# Nanobody variants against a bacterial YdhG-like domain-containing protein

The target is a bacterial YdhG-like domain-containing protein: MPGWKRQIGQRIDAIVTRVCPDVQKAVKWNTPLYGKEDGRFFAMYCYRNYVQLTFLRGTSLTPVPPVSSKMEGTRYVHIRENDVLDEALIADWIVQASRLPGVKL

The starting nanobody, numbered sequentially rather than by an antibody scheme: EVQLVESGGGLVQPGGSLRLSCAASGFTFLLYIMSWVRQAPGKGLEWIGRIDFFGKTNYNPSLQSLVTISRDNSKNTLYLQMNSLRAEDTATYYCAREQLTPQDEGDYWGQGTTVTVSS

In silico complex, binder last:
């Protein structure tokens, strides 16, 4: 994983841990998965040119994350090397997502 | 490296049932829409159906009474259950990982497993 993607991943993981101290974490195929007792609500994946944040029920968040998916209900955020990271917004999305029904994965 | 490996094909009698498997590796299986497609000898591709992250299925209407798609995320495995097989179901069956966003690399396909229904 390139250094800038690792740094973004570490920053996002720190946010999730801070706002969801009881979060259940797993890593599968270089994909950190974040969940609670009723299922998963958030994941990350490193693509060649961006880090993808996956909000499994993203259409229920306010504001709705910007990148659409063929998967109904799911939304993404794409973070590129030169993006200014809005950590407050990301933290708010994660809090909201953690309060929605989880996805059994 | 993304890999999809189908198995469970073979010779089956008309009226029989068969369950095909697709073992996935090299990607986060639980976060992809997966599908089954078949190709009868000398014919074009025929879409069978798909299953999403939540386990919701959508089927080709002409096949929906004959097939059931399921997934086991703990085993990274996609399944196709086929019942009441007929000679017309003779085909190579492929599993596929569907493209989700424009930035995805497109669909990935397995090499296929052959089912022959012979009286």
């Amino acid at each position: 994983m390139p250094g800038w993607k690792r740094q973004i991943g570490q920053r996002i993981d720190a946010i999730v841990t801070r706002v969801c101290p009881d979060v259940q974490k797993a890593v599968k195929w270089n994909t950190p998965l974040y969940g609670k007792e009723d299922g998963r609500f958030f994941a990350m994946y490193c693509y060649r040119n961006y880090v993808q944040l996956t909000f499994l029920r993203g259409t229920s968040l306010t504001p709705v994350p910007p990148v659409s998916s063929k998967m109904e209900g799911t939304r993404y955020v794409h973070i590129r090397e030169n993006d200014v990271l809005d950590e407050a917004l990301i933290a708010d999305w994660i809090v909201q997502a953690s309060r929605l029904p989880g996805v059994k994965l | 490296e993304v890999q999809l490996v189908e198995s469970g094909g073979g010779l089956v009698q008309p009226g029989g049932s068969l369950r095909l498997s697709c073992a996935a590796s090299g990607f986060t299986f639980l976060l992809y829409i997966m599908s089954w497609v078949r190709q009868a000898p000398g014919k074009g591709l025929e879409w069978i159906g798909r299953i999403d992250f939540f386990g919701k299925t959508n089927y080709n209407p002409s096949l929906q009474s004959l097939v059931t798609i399921s997934r086991d995320n703990s085993k990274n495995t996609l399944y196709l259950q086929m019942n009441s097989l007929r000679a017309e179901d003779t085909a190579t069956y492929y599993c596929a990982r569907e493209q989700l966003t424009p930035q995805d690399e497109g669909d990935y396909w397995g090499q296929g497993t052959t089912v022959t229904v012979s009286s």

All structures and outcomes here are computed rather than measured, with binding predicted from the score a model gives each interface.

## The CDR1 and CDR3 contacts, and CDR2 at target Leu56

The first variant, Thr28Pro in the binder's CDR1, is far superior by the score and becomes the incumbent, the design on which further changes are made. Threonine hydrogen bonds to target Thr31 and the backbone of target Lys28. Proline gives up both bonds but stays against Thr31 and adds contact with target Tyr45 and Tyr47, while binder Leu30 loses target Leu105. A rigid, nonpolar ring against aromatic side chains is probably worth more here than the polar contacts.

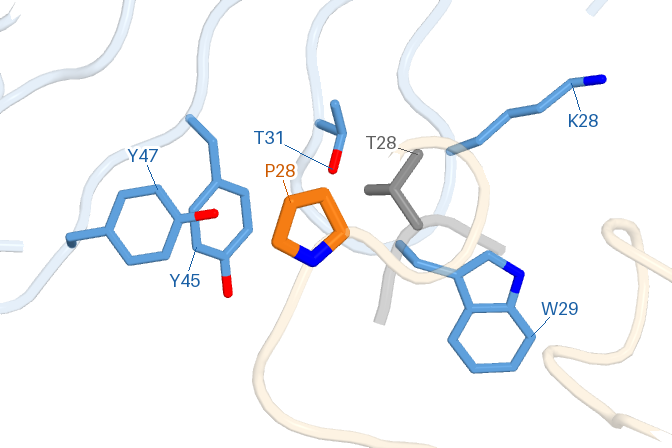
Thr28Pro, with the old side chain in gray, the new one in orange, and target residues including Thr31, Tyr45 and Tyr47 in blue. In every panel, a dashed line is a polar contact in that particular model; a bond that most other predictions lack is treated as absent in the text.

Thr101Asp, in CDR3, is far inferior to the incumbent. Threonine rests against target Val67 and Tyr76, whereas the aspartate cannot be placed reliably. A likely cost is stripping water from a carboxylate beside a largely nonpolar patch.

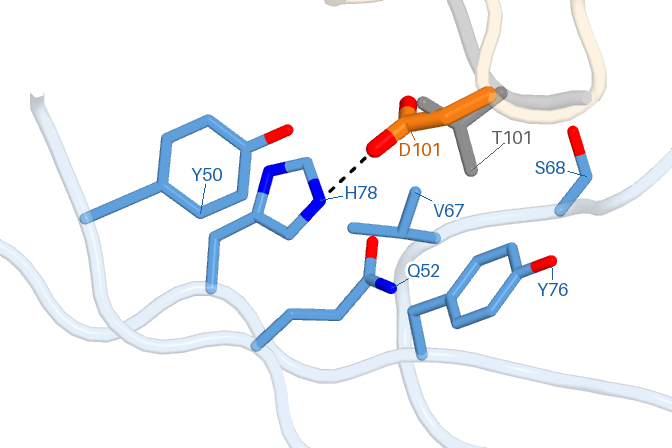
Thr101Asp beside target Val67, Tyr76 and His78.

Next door, Leu100Asp also scores far lower. Leucine makes a backbone-to-backbone hydrogen bond with target Lys70 and lies against both that lysine and target Tyr76. An acid might seem a natural partner for lysine, but the model finds no dependable arrangement for it, which suggests the hydrocarbon contact matters more.

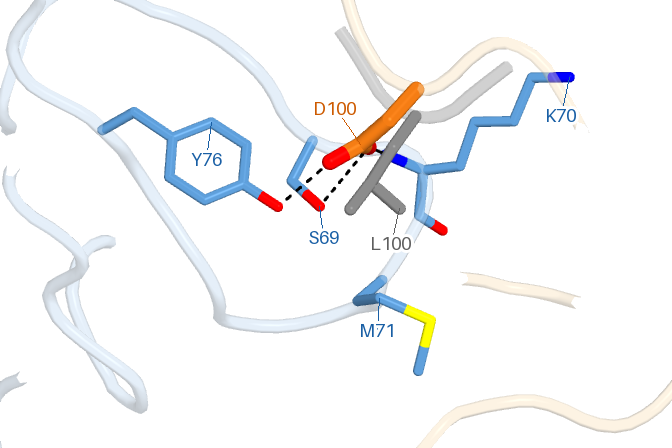
Leu100Asp with target Ser69, Lys70, Met71 and Tyr76.

In CDR2, Phe53Met is inferior by a wide margin. Both side chains touch target Leu56 and Met71, so the contacts alone do not explain the drop. A flat, rigid ring may fill this hydrophobic site better than a flexible chain.

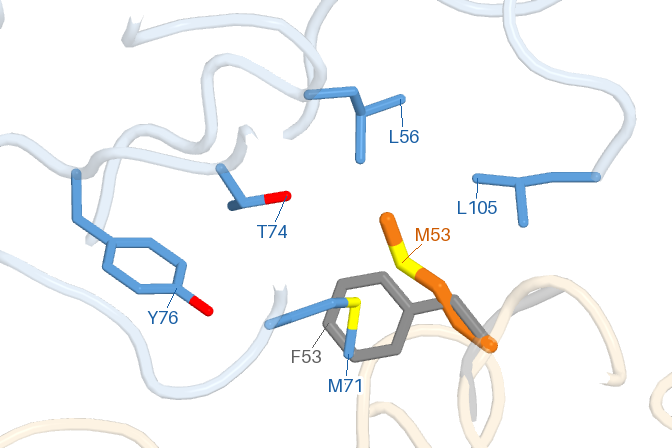
Phe53Met near target Leu56, Met71 and Thr74.

Back in CDR3, Thr101Asn is inferior by the score. Asparagine keeps threonine's contacts with target Val67 and Tyr76, but offers a polar amide where there was a methyl group. Being neutral may be why it costs less than aspartate.

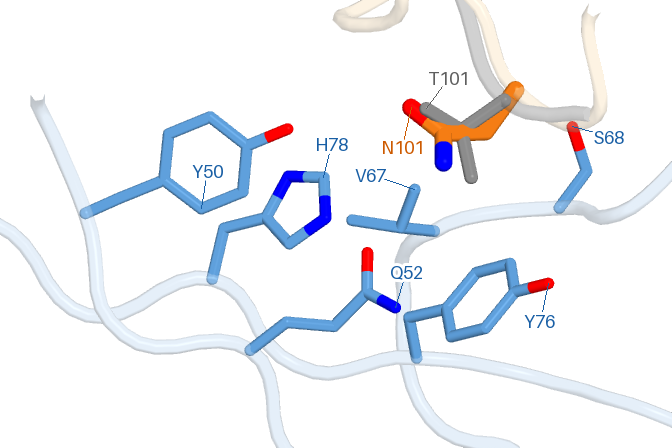
Thr101Asn alongside target Val67, Tyr76 and His78.

Pro28Leu is far inferior to the incumbent. Leucine still meets target Thr31 and Tyr45 but loses Tyr47, and a new contact between binder Leu31 and target Thr54 does not compensate. Nonpolar character alone seems insufficient at this position.

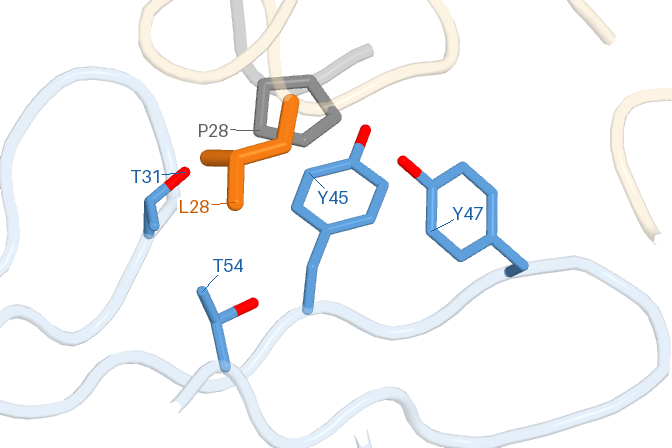
Pro28Leu with target Thr31, Tyr45, Tyr47 and Thr54.

Leu31Phe, also in CDR1, falls far short by the score. Leucine only grazes target Thr31, Ala43, Thr54, Leu56 and Leu105, which could look like a pocket with room to spare. Phenylalanine has no reliable placement, however, so the space may be too small or the wrong shape for a ring.

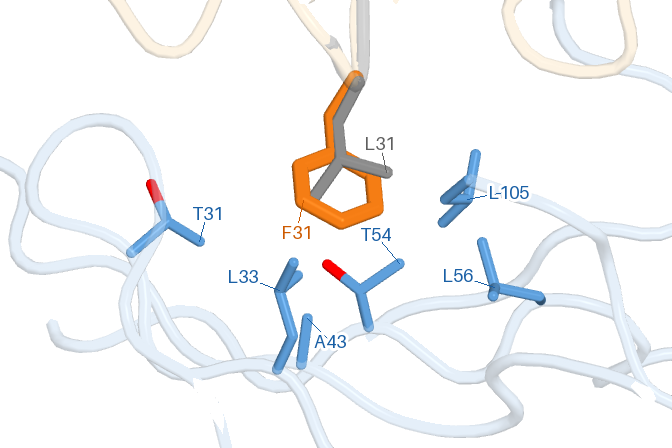
Leu31Phe among target Thr31, Ala43, Thr54, Leu56 and Leu105.

The Pro28Ile variant is far inferior. Proline's fit against target Thr31, Tyr45 and Tyr47 gives way to an uncertain geometry. Taken with leucine, this suggests that the site depends on proline's compact shape or its restraint of the loop backbone.

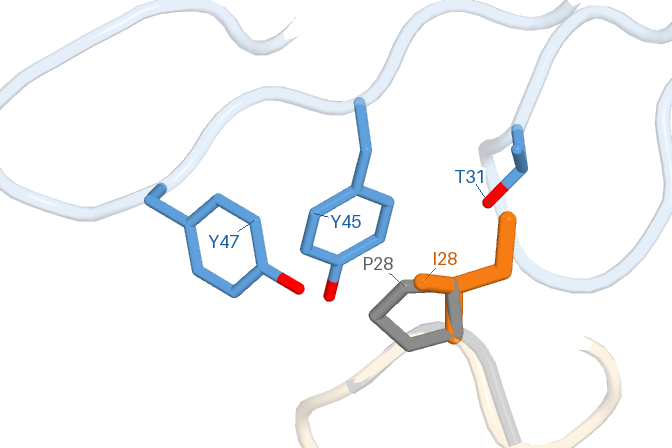
Pro28Ile beside target Thr31, Tyr45 and Tyr47.

## The rim near target Tyr47 and Tyr50

Asp104Glu, in CDR3, is superior by the score and joins Pro28 in the incumbent. Aspartate just brushes target Tyr50, glutamate just brushes target Tyr47, and binder Gln103 loses its contact with Tyr50. These small shifts do not account for the gain. Perhaps the extra methylene lets the same charge sit more comfortably at the rim.

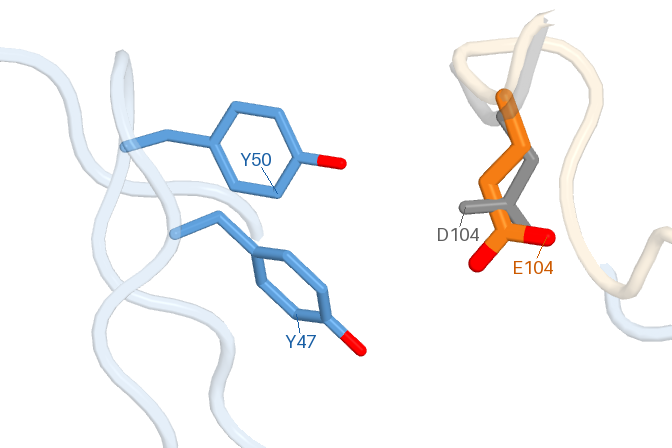
Asp104Glu near target Tyr47 and Tyr50.

Glu104Tyr is far inferior to this new incumbent. Glutamate has only a glancing contact with target Tyr47, and the model cannot settle on a position for its replacement. Nearby target tyrosines evidently do not guarantee useful aromatic stacking, and either the added bulk or the lost charge could be responsible.

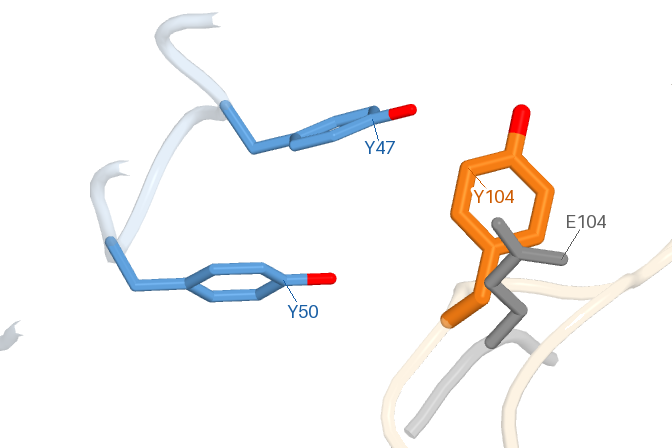
Glu104Tyr with target Tyr47 and Tyr50.

## Around target Lys70 and Met71

The score rates Ile33Phe, in CDR1, as far inferior. Isoleucine nestles against target Lys70 and Met71, while phenylalanine's position is uncertain. Several binder side chains converge on this target loop, so there is plausibly no room for a larger one.

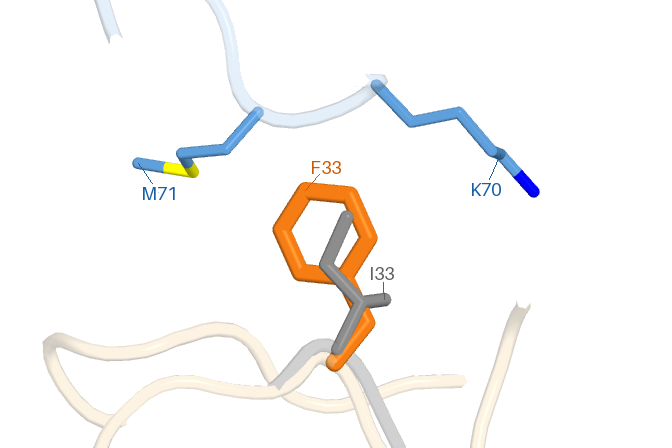
Ile33Phe next to target Lys70 and Met71.

Leu100Glu is inferior by a large margin. In place of leucine's backbone-to-backbone bond with target Lys70, glutamate hydrogen bonds to target Ser69, Tyr76 and the Lys70 backbone, and lies against those residues. Binder Phe27, Leu30 and Phe53 gain contacts too, and binder Arg50 is no longer close to Lys70, but binder Ile33 and Asp52 both lose target Met71. As with aspartate, partly burying a charge may cost more than any new bonds repay.

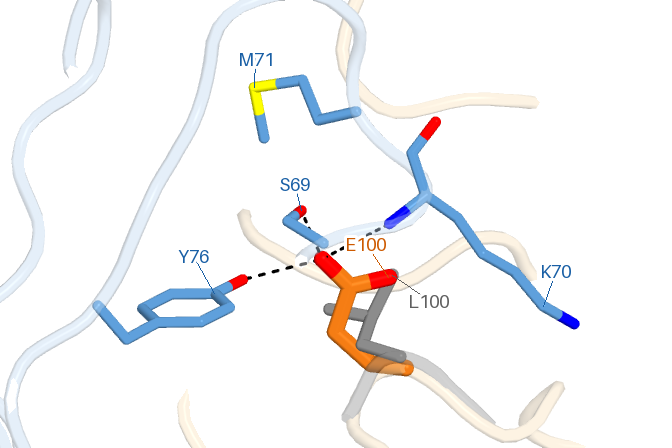
Leu100Glu among target Ser69, Lys70, Met71 and Tyr76.

Arg50Tyr, in CDR2, is inferior to the incumbent. Arginine sits near the like charge of target Lys70, and tyrosine removes that apparent repulsion without making any lasting target contact. The contacts leave the loss unexplained, though arginine might help organize the binder's own acidic side chains.

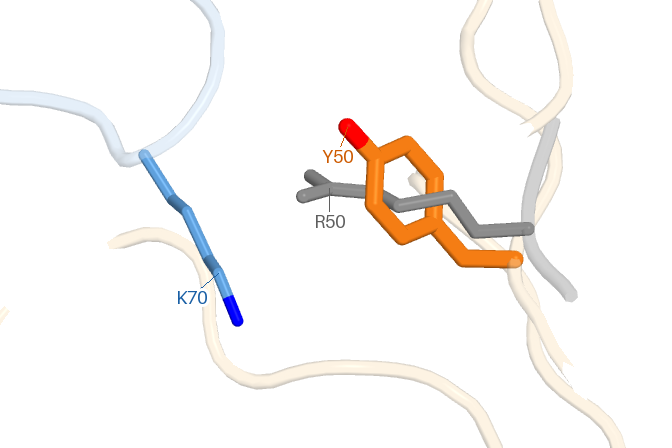
Arg50Tyr shown with target Lys70.

## CDR1 along target Tyr45

Pro28Thr, which restores the starting residue, is far inferior by the score. Threonine hydrogen bonds to target Thr31 and touches Tyr45, and binder Leu30 regains target Leu105, but the contact with target Tyr47 disappears. Leucine also misses that tyrosine, supporting the idea that proline's particular fit matters.

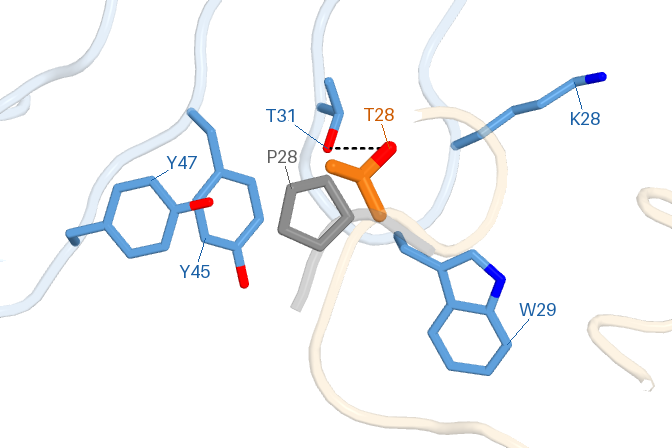
Pro28Thr beside target Thr31, Tyr45 and Tyr47.

One residue earlier, Phe27Pro is far inferior as well. Phenylalanine hardly reaches target Tyr45, whereas proline sits against Tyr45 and Tyr47. Contacts shift elsewhere too: binder Leu30, Phe53 and Asn73 gain some, while binder Ile33 loses target Lys70 and binder Asn76 loses its hydrogen bond to target Trp29. Phenylalanine here often supports the CDR1 fold, so replacing it may distort the loop.

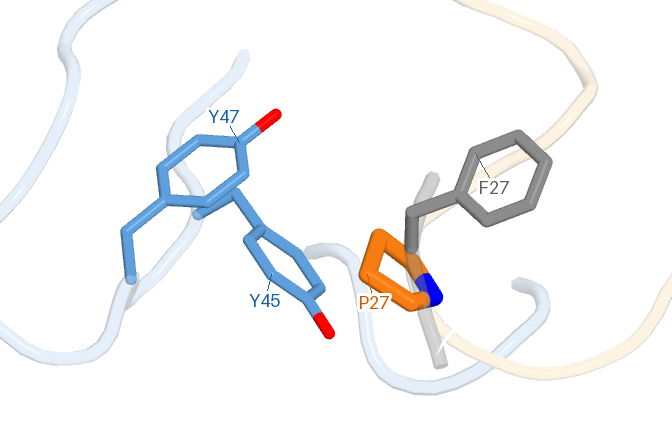
Phe27Pro near target Tyr45 and Tyr47.

## CDR2 and CDR3 around target Met71 and Tyr76

Phe54Tyr, in CDR2, is superior by the score and is carried forward with Pro28 and Glu104. Tyrosine keeps phenylalanine's contacts with target Met71 and Val103 and also reaches target Leu105. No hydrogen bond appears for the hydroxyl, so the benefit probably comes from fuller coverage of this nonpolar patch at the end of the target chain.

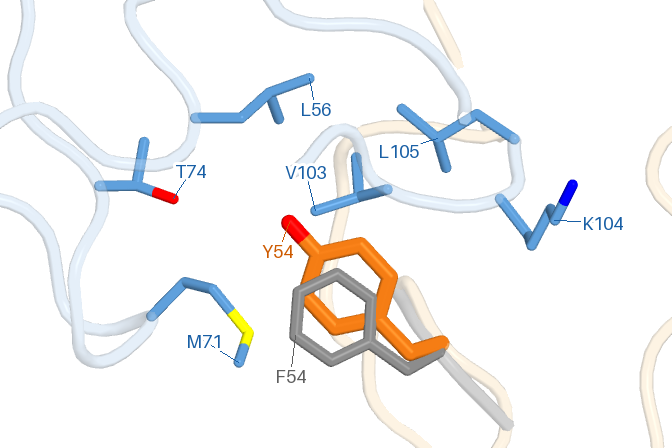
Phe54Tyr with target Met71, Val103 and Leu105.

Gln99Trp, in CDR3, is inferior to the updated incumbent. Glutamine only skims target Lys70, while tryptophan lies against it. The added contact does not explain the lower score, although the bulky indole could strain the surrounding loop.

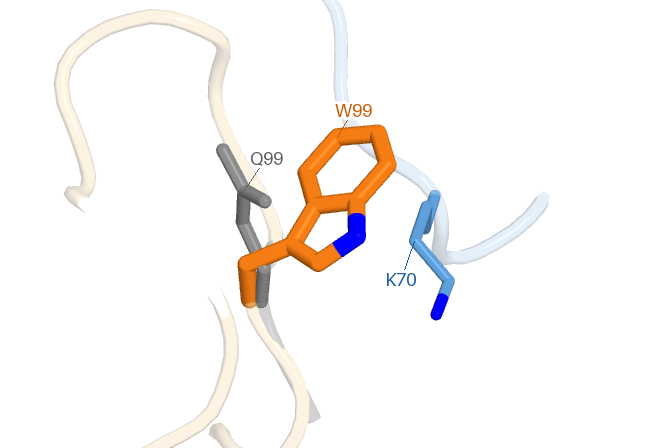
Gln99Trp beside target Lys70.

The CDR2 change Asp52Gly is far inferior. Aspartate rests on target Met71, which glycine scarcely reaches, and binder Tyr54 loses target Leu105. Removing the side chain probably both leaves a gap and loosens the loop that presents the binder's aromatic rings.

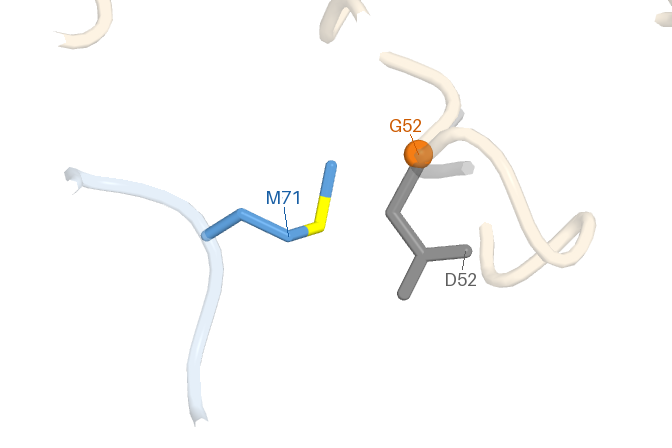
Asp52Gly next to target Met71.

Thr101Gln comes out inferior by the score. Glutamine stays on target Tyr76 and hydrogen bonds to target Gln52 and His78, but gives up Val67. Binder Gln103 trades His78 for a hydrogen bond to target Tyr50, binder Leu30 and Leu31 gain contacts, and binder Asn76 loses its bond to target Trp29. Since asparagine keeps Val67 and still loses, threonine's small, branched shape seems the likeliest common explanation.

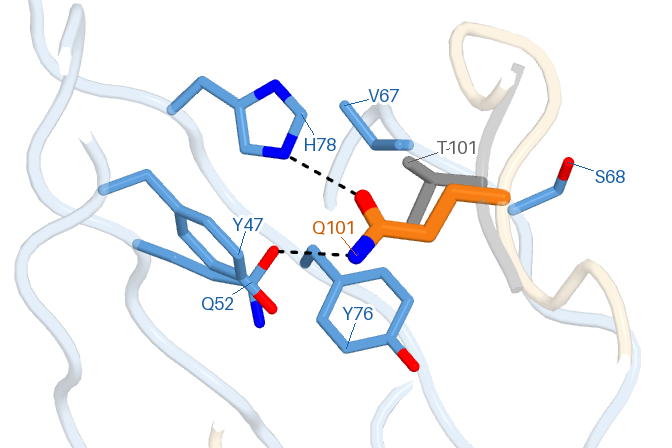
Thr101Gln among target Gln52, Val67, Tyr76 and His78.

## The whole interface

The best design overall carries Thr28Pro, Phe54Tyr and Asp104Glu, and its predicted binding is far superior to that of the start: EVQLVESGGGLVQPGGSLRLSCAASGFPFLLYIMSWVRQAPGKGLEWIGRIDFYGKTNYNPSLQSLVTISRDNSKNTLYLQMNSLRAEDTATYYCAREQLTPQEEGDYWGQGTTVTVSS

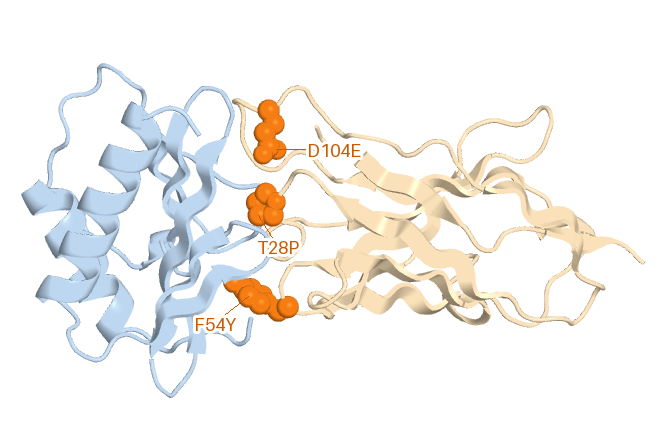
The final complex, with the target in pale blue, the binder in pale orange and the side chains that differ from the start as orange spheres.

The predictions favor close shape matching on the target's strands and its Lys70–Met71 loop. In CDR1, that means proline at 28 against target Thr31, Tyr45 and Tyr47, with leucine at 31 and isoleucine at 33 rather than phenylalanine. In CDR2, they favor Asp52, Phe53 and Tyr54 around target Met71, with the rings extending to target Leu56, Val103 and Leu105. In CDR3, they favor leucine at 100, its backbone bonded to target Lys70, compact threonine at 101 on target Val67 and Tyr76, and glutamate at 104 on the rim.

Other modelled contacts go untested by any change, including binder Tyr32's hydrogen bond to target Tyr47, binder Glu98's salt bridge to target Lys70, and the binder's framework Asn76 on target Trp29.

The predictions disfavor acids at binder positions 100 and 101, aromatic bulk at 31, 33, 50, 99 and 104, proline at 27 and glycine at 52. Extra hydrogen bonds or contacts are a poor guide on their own, since several variants gain them and still score lower.